# Mutational analysis of a nanobody directed at a Cytophagales response regulator

The starting design was a nanobody (VHH) modelled against a response regulator of citrate/malate metabolism from Cytophagales, whose sequence here may represent a single domain. All structures and outcomes came from computational prediction and may not reflect real binding.

Target sequence: MVLTCGLIEYEPLSVSLMEQYIGRTPGLELVWTCGSAEEAHTHLERYNPDLVFWEVRTLPAAVASILLPIVKYHAGIIVTSAYFPDMIEGLPFRALDYLHKPFSYQQFLRSIDQYRFPPTD

Starting nanobody: QVQLVESGGGLVQAGASLRLSCAASGSILDYPFAVLGWYRQAPGKQRELVAAITNLLGTTNYADSVKGRFTISRDRAKNMVYLQMNSLKPEDTAVYYCNFRFRSGRLDYESWGQGTQVTVSS

Here is the predicted structure of the unmutated complex.
Amino acid sequence: MVLTCGLIEYEPLSVSLMEQYIGRTPGLELVWTCGSAEEAHTHLERYNPDLVFWEVRTLPAAVASILLPIVKYHAGIIVTSAYFPDMIEGLPFRALDYLHKPFSYQQFLRSIDQYRFPPTD
Amino acid sequence: QVQLVESGGGLVQAGASLRLSCAASGSILDYPFAVLGWYRQAPGKQRELVAAITNLLGTTNYADSVKGRFTISRDRAKNMVYLQMNSLKPEDTAVYYCNFRFRSGRLDYESWGQGTQVTVSS
């Protein structure tokens, strides 16, 4: 019983840190990593993971129109960014959580864990 | 497959305390993103959530009717889930079930214990 993860991350050191966090965590499996929206489209079509860690590097945030049919209904997107969450507008999906850089391993785990509750009633 | 066995139910007076235990088969350490829970079902009623705890970080969630009186916990090393029930009321009378659940986009796994009866007399 594992959660599958995809990573959209543009900076090599950030990729290495996220790969380390995912690799340390039993019950997570990294299924793809990419550094561009074009590459992300290919990966999401082939394998739509339970979680996608999606870096927002620029404001205003934008998602390529080719990705809209896939991400609009995705329930497992976690935004990562050097920007505070209130600065990030215009995403075509409701992010599960926002991770403001820099973030700790415990903050990473909490962003996943707190959304595992069963529905009330 | 996760098997669950509840214990600790019984007949008690209103205002008393009980501690329910649930033993899980295998190591729950292997399932950090599962949720452990207690549900209850009174005669003629739907099964309802009482309390849930996330396995890895131990974040809890409670039904409003039990907040402040009941406490869920788990011991990951012993594969145990507990429900401490204080200030018991007649309306707490039910069969209590331990639950293990893992949800992903590809799997919605759920396992239930056989249940343990709790009866609270006035």

Residues were numbered sequentially along each chain, without an antibody numbering scheme. In CDR1, the nanobody's Phe33 lay among the target's Leu3, Thr25, Gly27, Leu28 and Ile112. CDR2 faced the target's helix around Leu109 and Asp113, along with Phe117 in the loop beyond. CDR3 covered the target's N-terminus and hydrogen-bonded through its backbone to the target's Asp50 and Arg116. Each nanobody mutant was built on, and compared with, the best design so far, termed the incumbent.

## 1. Y109W

Tyr109 in CDR3, which rested against the target's Met1, was enlarged to tryptophan. Y109W was a predicted loss for binding. The indole still met that methionine, but the nanobody's Phe100 no longer did, suggesting that the larger ring displaced its neighbour.

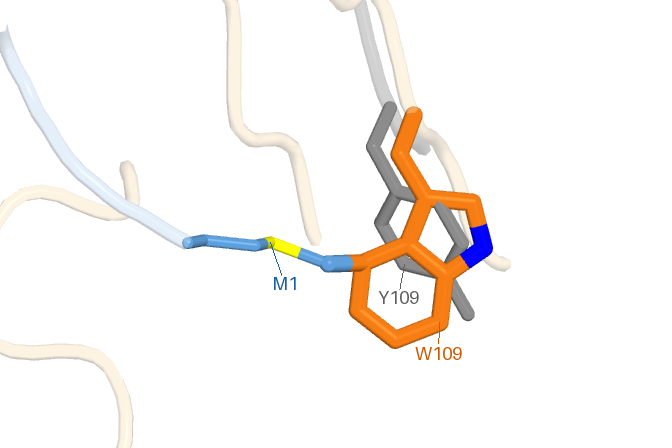
Y109W beside the target's Met1, with the old side chain in gray, the new one in orange and target residues in blue. Here and below, any dashes link polar atoms that lie close in one sampled model; the description keeps to bonds found in a majority of the models.

## 2. P32S

Pro32 in CDR1, which lay against the target's Pro26, became serine. The predicted effect on binding was positive, and this mutant became the incumbent. Ser32 hydrogen-bonded to the backbone of that proline, a plausible source of the gain, since the original residue had no donor to offer.

The interface also shifted elsewhere. The nanobody's Leu56 reached the target's Ile112 and Asp113, and its Arg103 settled against the target's Phe117, while Phe33 and Val35 of the nanobody lost their contacts with the target's Arg116.

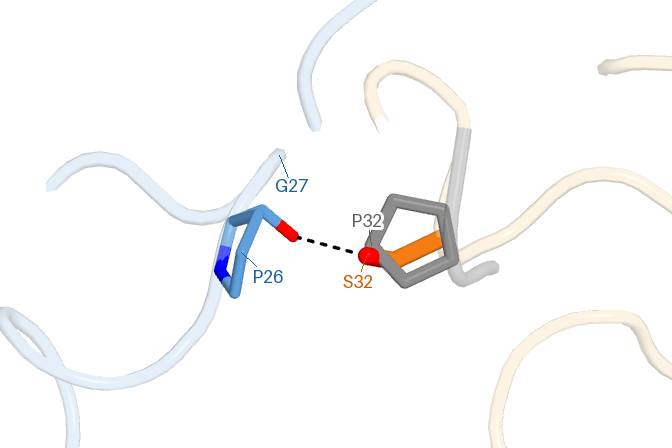
P32S with the target's Pro26 and Gly27.

## 3. T59R

Thr59 in CDR2, now hydrogen-bonded to the target's Asp113, was replaced by arginine. Predicted binding fell sharply, and the complex could not be modelled reliably. Arginine might have been expected to suit an aspartate, but no dependable contacts were available to explain the result.

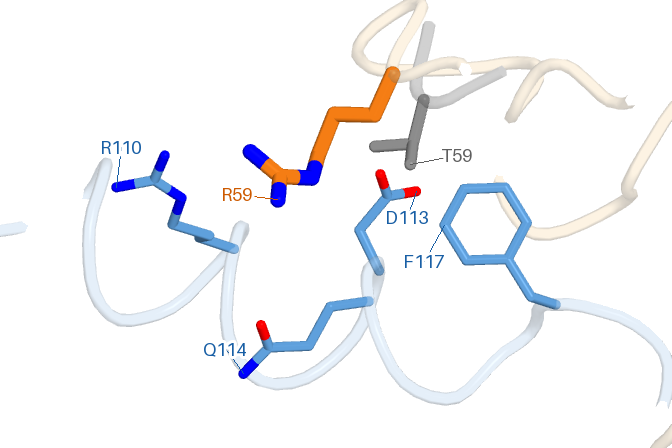
T59R with the target's Arg110, Asp113, Gln114 and Phe117.

## 4. L57G

Leu57 in CDR2 lay along the target's helix at Leu109, Arg110 and Asp113, and was reduced to glycine. The modelled interaction was weaker than the incumbent's. Gly57 made a backbone hydrogen bond to the target's Asp113, which apparently could not replace the lost nonpolar packing.

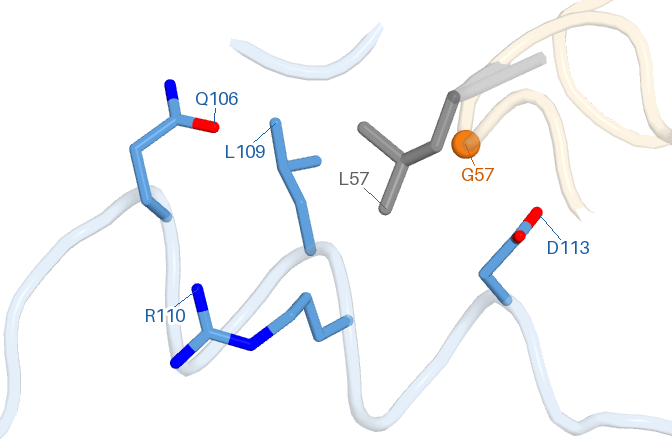
L57G with the target's Gln106, Leu109, Arg110 and Asp113.

## 5. L57Q

The same helix-facing leucine was changed to glutamine. This was a loss for predicted binding. Gln57 still touched the target's Leu109 and Asp113 but not Arg110. Taken with the glycine mutant, this suggested that the site preferred a branched hydrocarbon able to cover the helix surface.

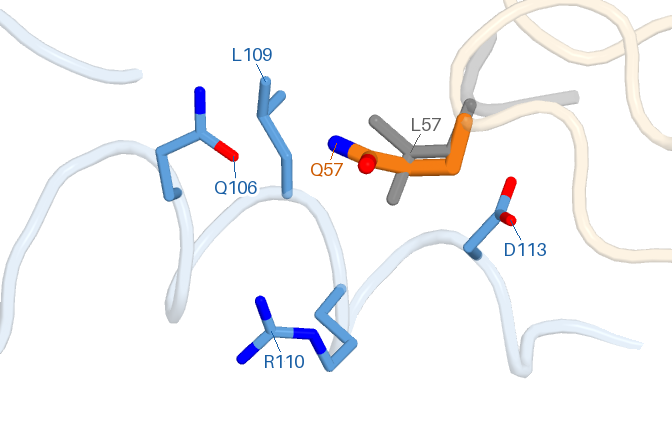
L57Q with the target's Gln106, Leu109, Arg110 and Asp113.

## 6. D30Y, Y31F and F100Y

Three mutations were combined across CDR1 and CDR3. Asp30 had made no steady contact, whereas Tyr31 and Phe100 both rested on the target's Met1. The computed effect on binding was strongly negative, and no reliable complex emerged. Altering the aromatic cluster around the methionine may have mattered, but the individual effects could not be separated.

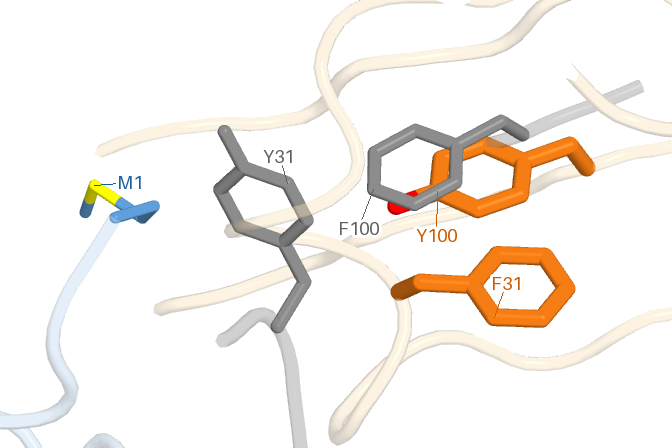
Y31F and F100Y around the target's Met1.

## 7. S32P, T54S and G105P

The nanobody's Ser32, Thr54 and Gly105, hydrogen-bonded respectively to the target's Pro26, Asp113 and Asp50, were mutated together. Predicted binding moved steeply downward. Ser54 retained its bond, but Pro32 only grazed its partner, and Pro105 touched the target's Asp50 without bonding to it. The nanobody's Arg103 also left the target's Phe117. Proline's lack of a hydrogen-bond donor offered a likely explanation, although only position 32 had been examined alone.

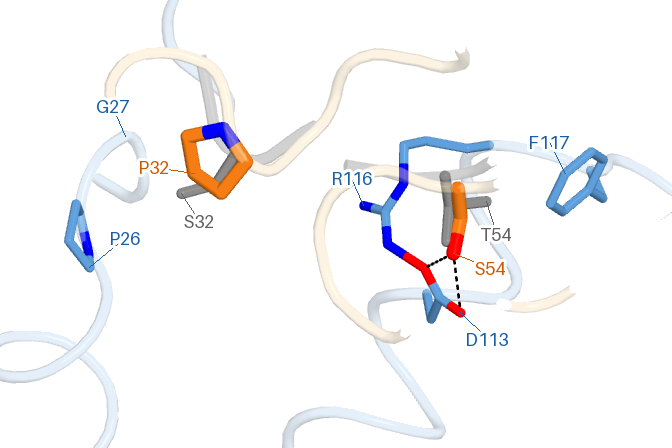
T54S and S32P with the target's Pro26, Gly27, Asp113, Arg116 and Phe117.

## 8. R103I, R106Y and L107V

In CDR3, Arg103 had lain against the target's Phe117 and bonded to its backbone, Arg106 had contacted the target's Tyr47, and Leu107 had brushed the target's Met1. With all three replaced, the predicted interaction was far weaker than the incumbent's, and its geometry was uncertain. Removing two positive charges near the target's Asp50 may have contributed, but no single mutation could be blamed.

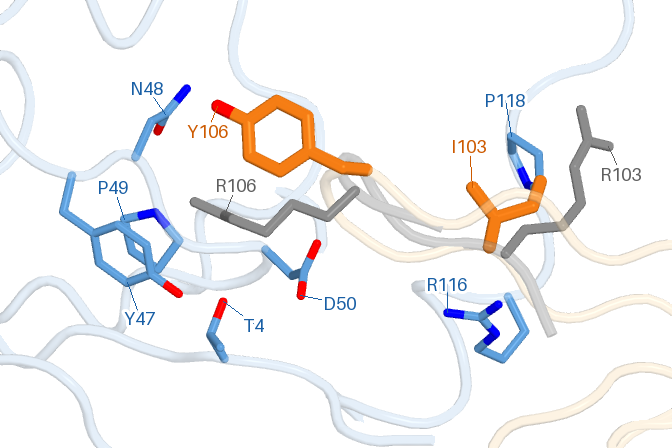
R103I and R106Y with target residues including Tyr47, Asp50 and Arg116.

## 9. Y31F

Tyr31 in CDR1, a partner of the target's Met1, was this time changed to phenylalanine alone. The mutation was a predicted loss for binding. Phe31 made no steady contact with the target, implying that the hydroxyl helped to position the ring or extend its reach.

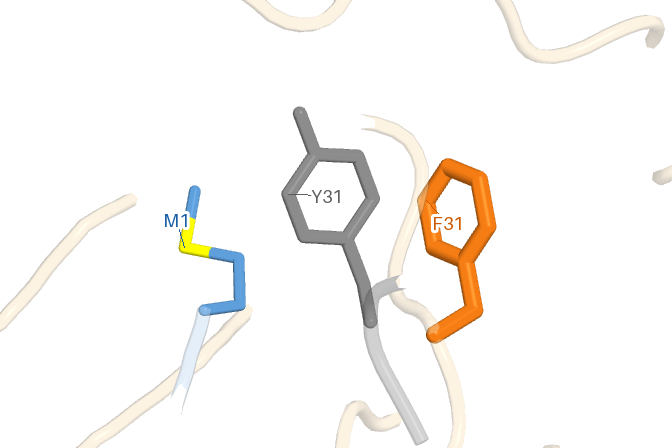
Y31F beside the target's Met1.

## 10. T59G

Thr59 in CDR2 was reduced to glycine, removing the side chain that bonded to the target's Asp113. The predicted effect was essentially neutral, and the incumbent was retained. Gly59 only skimmed the target's Asp113 and Phe117, so the threonine's bond appeared dispensable. The nanobody's Leu56 also lost the target's Ile112 and Asp113, as it had in several weaker mutants, making that shift a poor explanation for their decline.

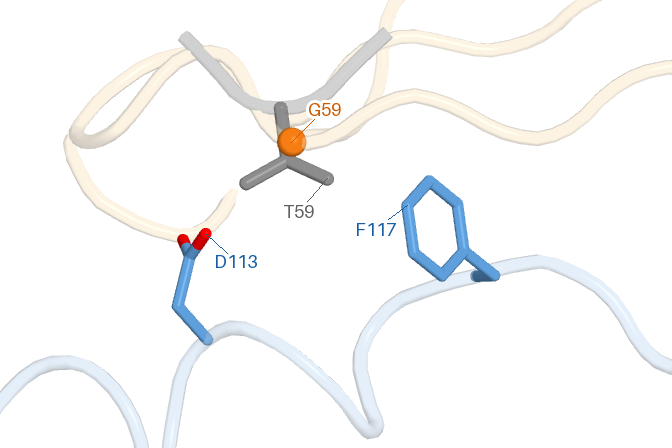
T59G with the target's Asp113 and Phe117.

## 11. S104D

Ser104 in CDR3, in light contact with the target's Leu3, Asp50, Tyr115 and Phe117, became aspartate. Computed binding dropped markedly, and the nanobody could not be placed with confidence. A carboxylate was probably unwelcome in a confined, partly nonpolar site next to another aspartate.

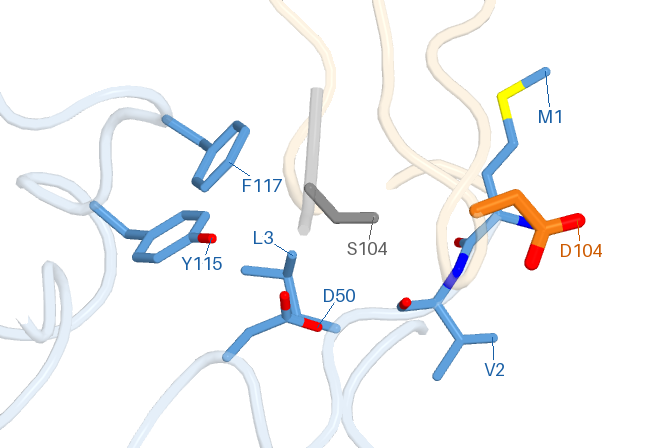
S104D laid onto the earlier design's pose, with target residues including Leu3, Asp50, Tyr115 and Phe117.

## 12. G105D

The adjacent Gly105, whose backbone bonded to the target's Asp50, was also changed to aspartate. The mutant was predicted to bind about as well as the incumbent, which it did not replace. The backbone bond survived despite the close approach of like charges. New contacts from the nanobody's Val35 to the target's Arg116 and Phe117 may have offset any repulsion.

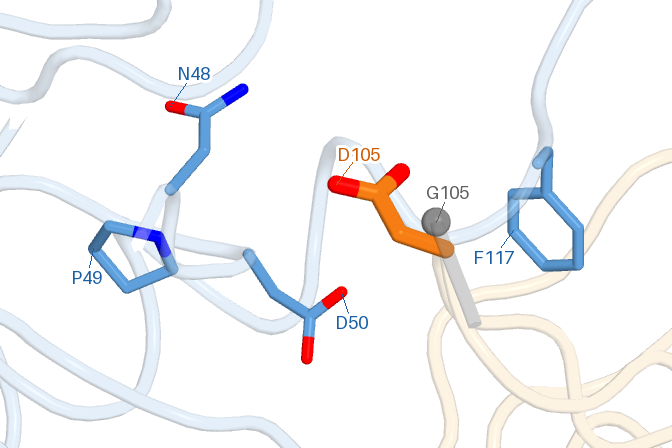
G105D with the target's Asn48, Pro49, Asp50 and Phe117.

## 13. F33Y

Phe33 in CDR1, nestled among the target's Leu3, Gly27, Leu28 and Ile112, received a hydroxyl by mutation to tyrosine. This was a large predicted loss for binding, with no trustworthy model of the complex. The hydrophobic pocket presumably lacked either room or a bonding partner for the polar group.

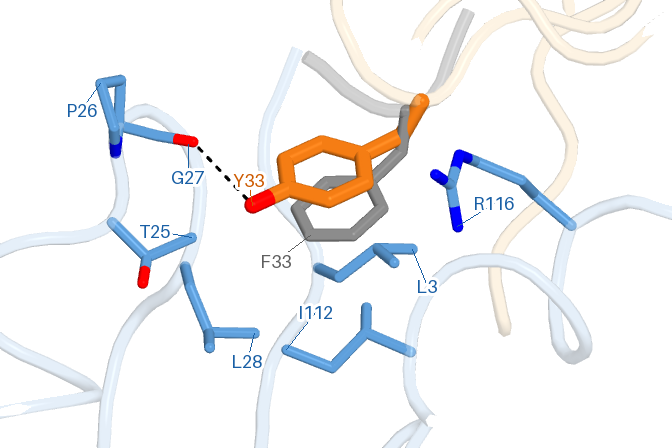
F33Y with target residues including Leu3, Gly27, Leu28 and Ile112.

## 14. G105K

Gly105 in CDR3, bonded through its backbone to the target's Asp50, was replaced by lysine. The effect on predicted binding was positive, and the mutant became the incumbent. Lys105 kept the bond and laid its side chain against the target's Pro49, Asp50 and Phe117. The added packing probably helped, as may the complementary charge, although no salt bridge was seen.

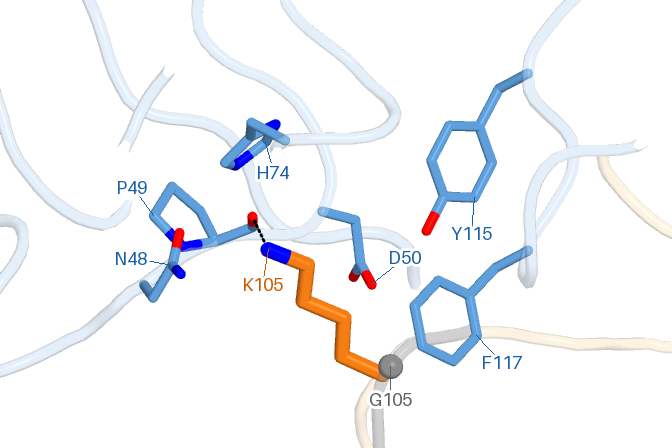
G105K with target residues including Pro49, Asp50 and Phe117.

## 15. T59R with Lys105 present

Thr59, still bonded to the target's Asp113, was again changed to arginine. Predicted binding moved downward, though this time a pose was obtained. Arg59 bonded to the backbone of the target's Asp113 and lay against that residue, Gln114 and Phe117, without forming a salt bridge. Its charge may have been poorly compensated, but the contacts did not clearly explain the loss.

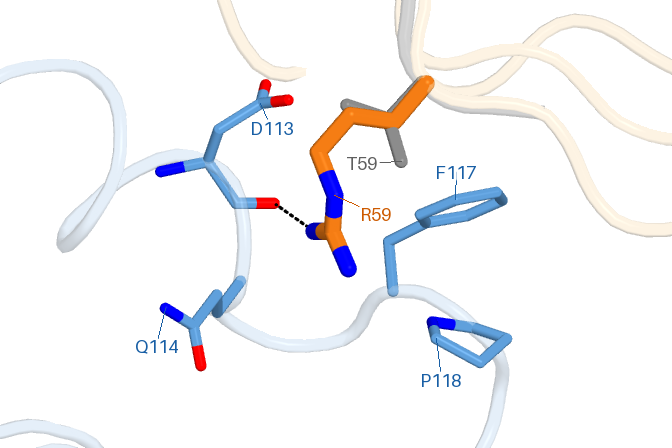
T59R with the target's Asp113, Gln114, Phe117 and Pro118.

## 16. L57I, T59R and K105N

This mutant altered Leu57 on the target's helix, Thr59 at the target's Asp113, and Lys105 against the target's Pro49, Asp50 and Phe117. The modelled interaction gained strength, and the mutant became the incumbent with all three mutations.

Ile57 preserved the leucine's contacts. Arg59 now formed a salt bridge with the target's Asp113 and bonded to the backbone of the target's Arg110. Asn105 kept the backbone bond to Asp50 and added hydrogen bonds to the target's Arg116 and the backbone of its Asn48 and Pro49. The nanobody's Val35 and framework Leu49 also reached the target's Pro119. No mutation could be credited alone, but arginine's earlier results suggested that its value depended on the accompanying changes.

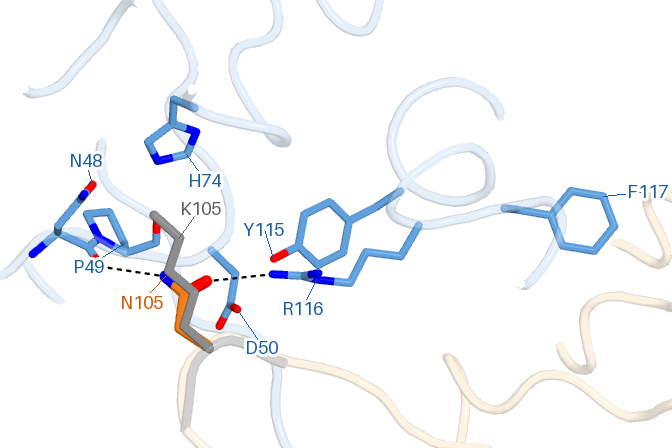
K105N with target residues including Asn48, Pro49, Asp50 and Arg116.

## 17. S104Y, N105M and R106I

Three consecutive CDR3 residues were replaced. Ser104 had lightly touched the target around Leu3 and Asp50, Asn105 had held the network just described, and Arg106 had skimmed the target's Thr4, Glu29 and Tyr47. The combination was a severe predicted loss for binding and gave no dependable pose. Crowding at 104 and loss of the asparagine's bonds were both plausible causes, but neither was isolated.

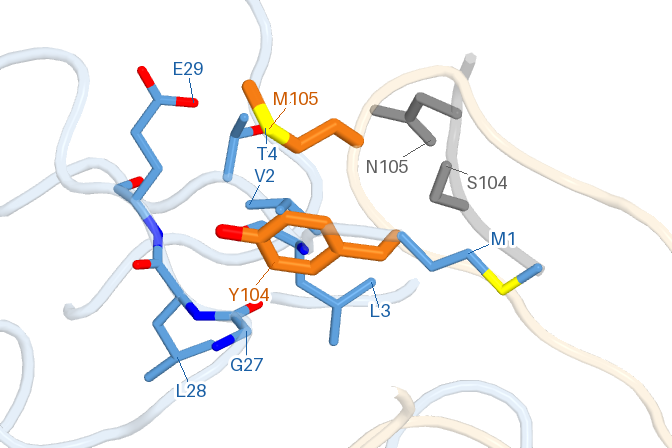
N105M and S104Y laid onto the earlier design's pose, with target residues including Met1, Val2, Leu3 and Thr4.

## 18. Y109V

Tyr109 in CDR3, still against the target's Met1, was shortened to valine. The predicted effect on binding was strongly negative. Val109 still touched the methionine, but the nanobody's Val35 and Leu49 lost the target's Pro119. Since tryptophan had also fared worse, a ring of tyrosine's size may have supported the wider binding geometry.

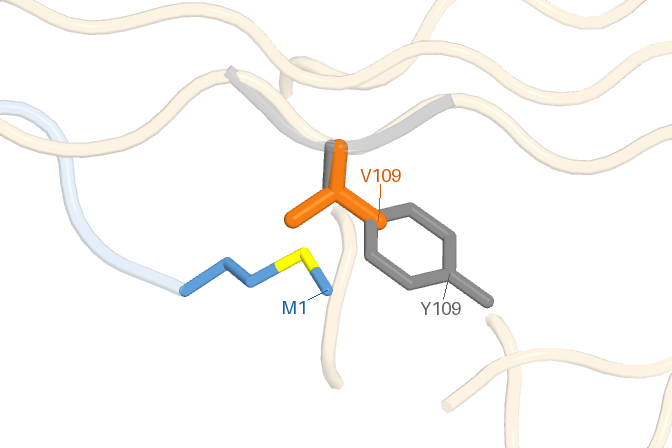
Y109V beside the target's Met1.

## The resulting design and the target's preferences

The best design was mutant 16, which differed from the start by P32S, L57I, T59R and G105N. Its interface was modelled with confidence, and its predicted binding was far better than that of the starting design.

Final nanobody: QVQLVESGGGLVQAGASLRLSCAASGSILDYSFAVLGWYRQAPGKQRELVAAITNLIGRTNYADSVKGRFTISRDRAKNMVYLQMNSLKPEDTAVYYCNFRFRSNRLDYESWGQGTQVTVSS

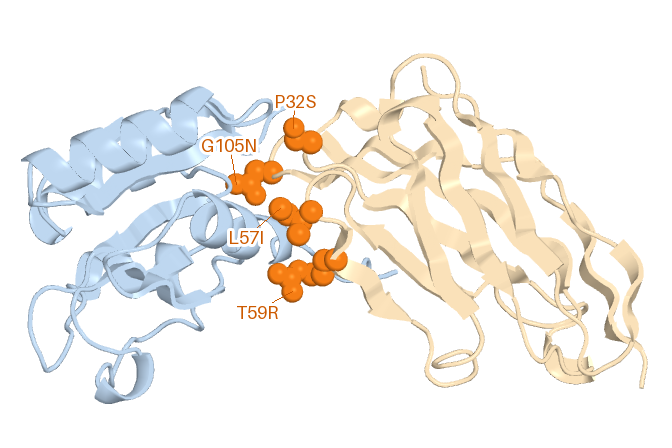
The final complex, with the target in pale blue, the nanobody in pale orange and side chains differing from the start as orange spheres.

The predictions favored a nonpolar core of phenylalanine at nanobody position 33, in the pocket formed by the target's Leu3, Leu28 and Ile112, and leucine or isoleucine at 57, along the helix. Around the target's Met1, they favored keeping the nanobody's Tyr31 and Tyr109, alongside Phe100 and Phe102.

Around this core, they favored side chains that engaged the target's loops and backbone: serine at nanobody position 32 for the target's Pro26, and lysine or asparagine at 105 for the loop bearing its Asp50. Asparagine at 105 was tested only alongside Ile57 and Arg59, the sole setting in which that arginine appeared in an improved design. The predictions argued against a hydroxyl on the ring at 33, proline at 32, glycine or glutamine at 57, aspartate at 104, a larger or smaller residue at 109, and wholesale replacement of CDR3's polar residues with hydrophobic ones.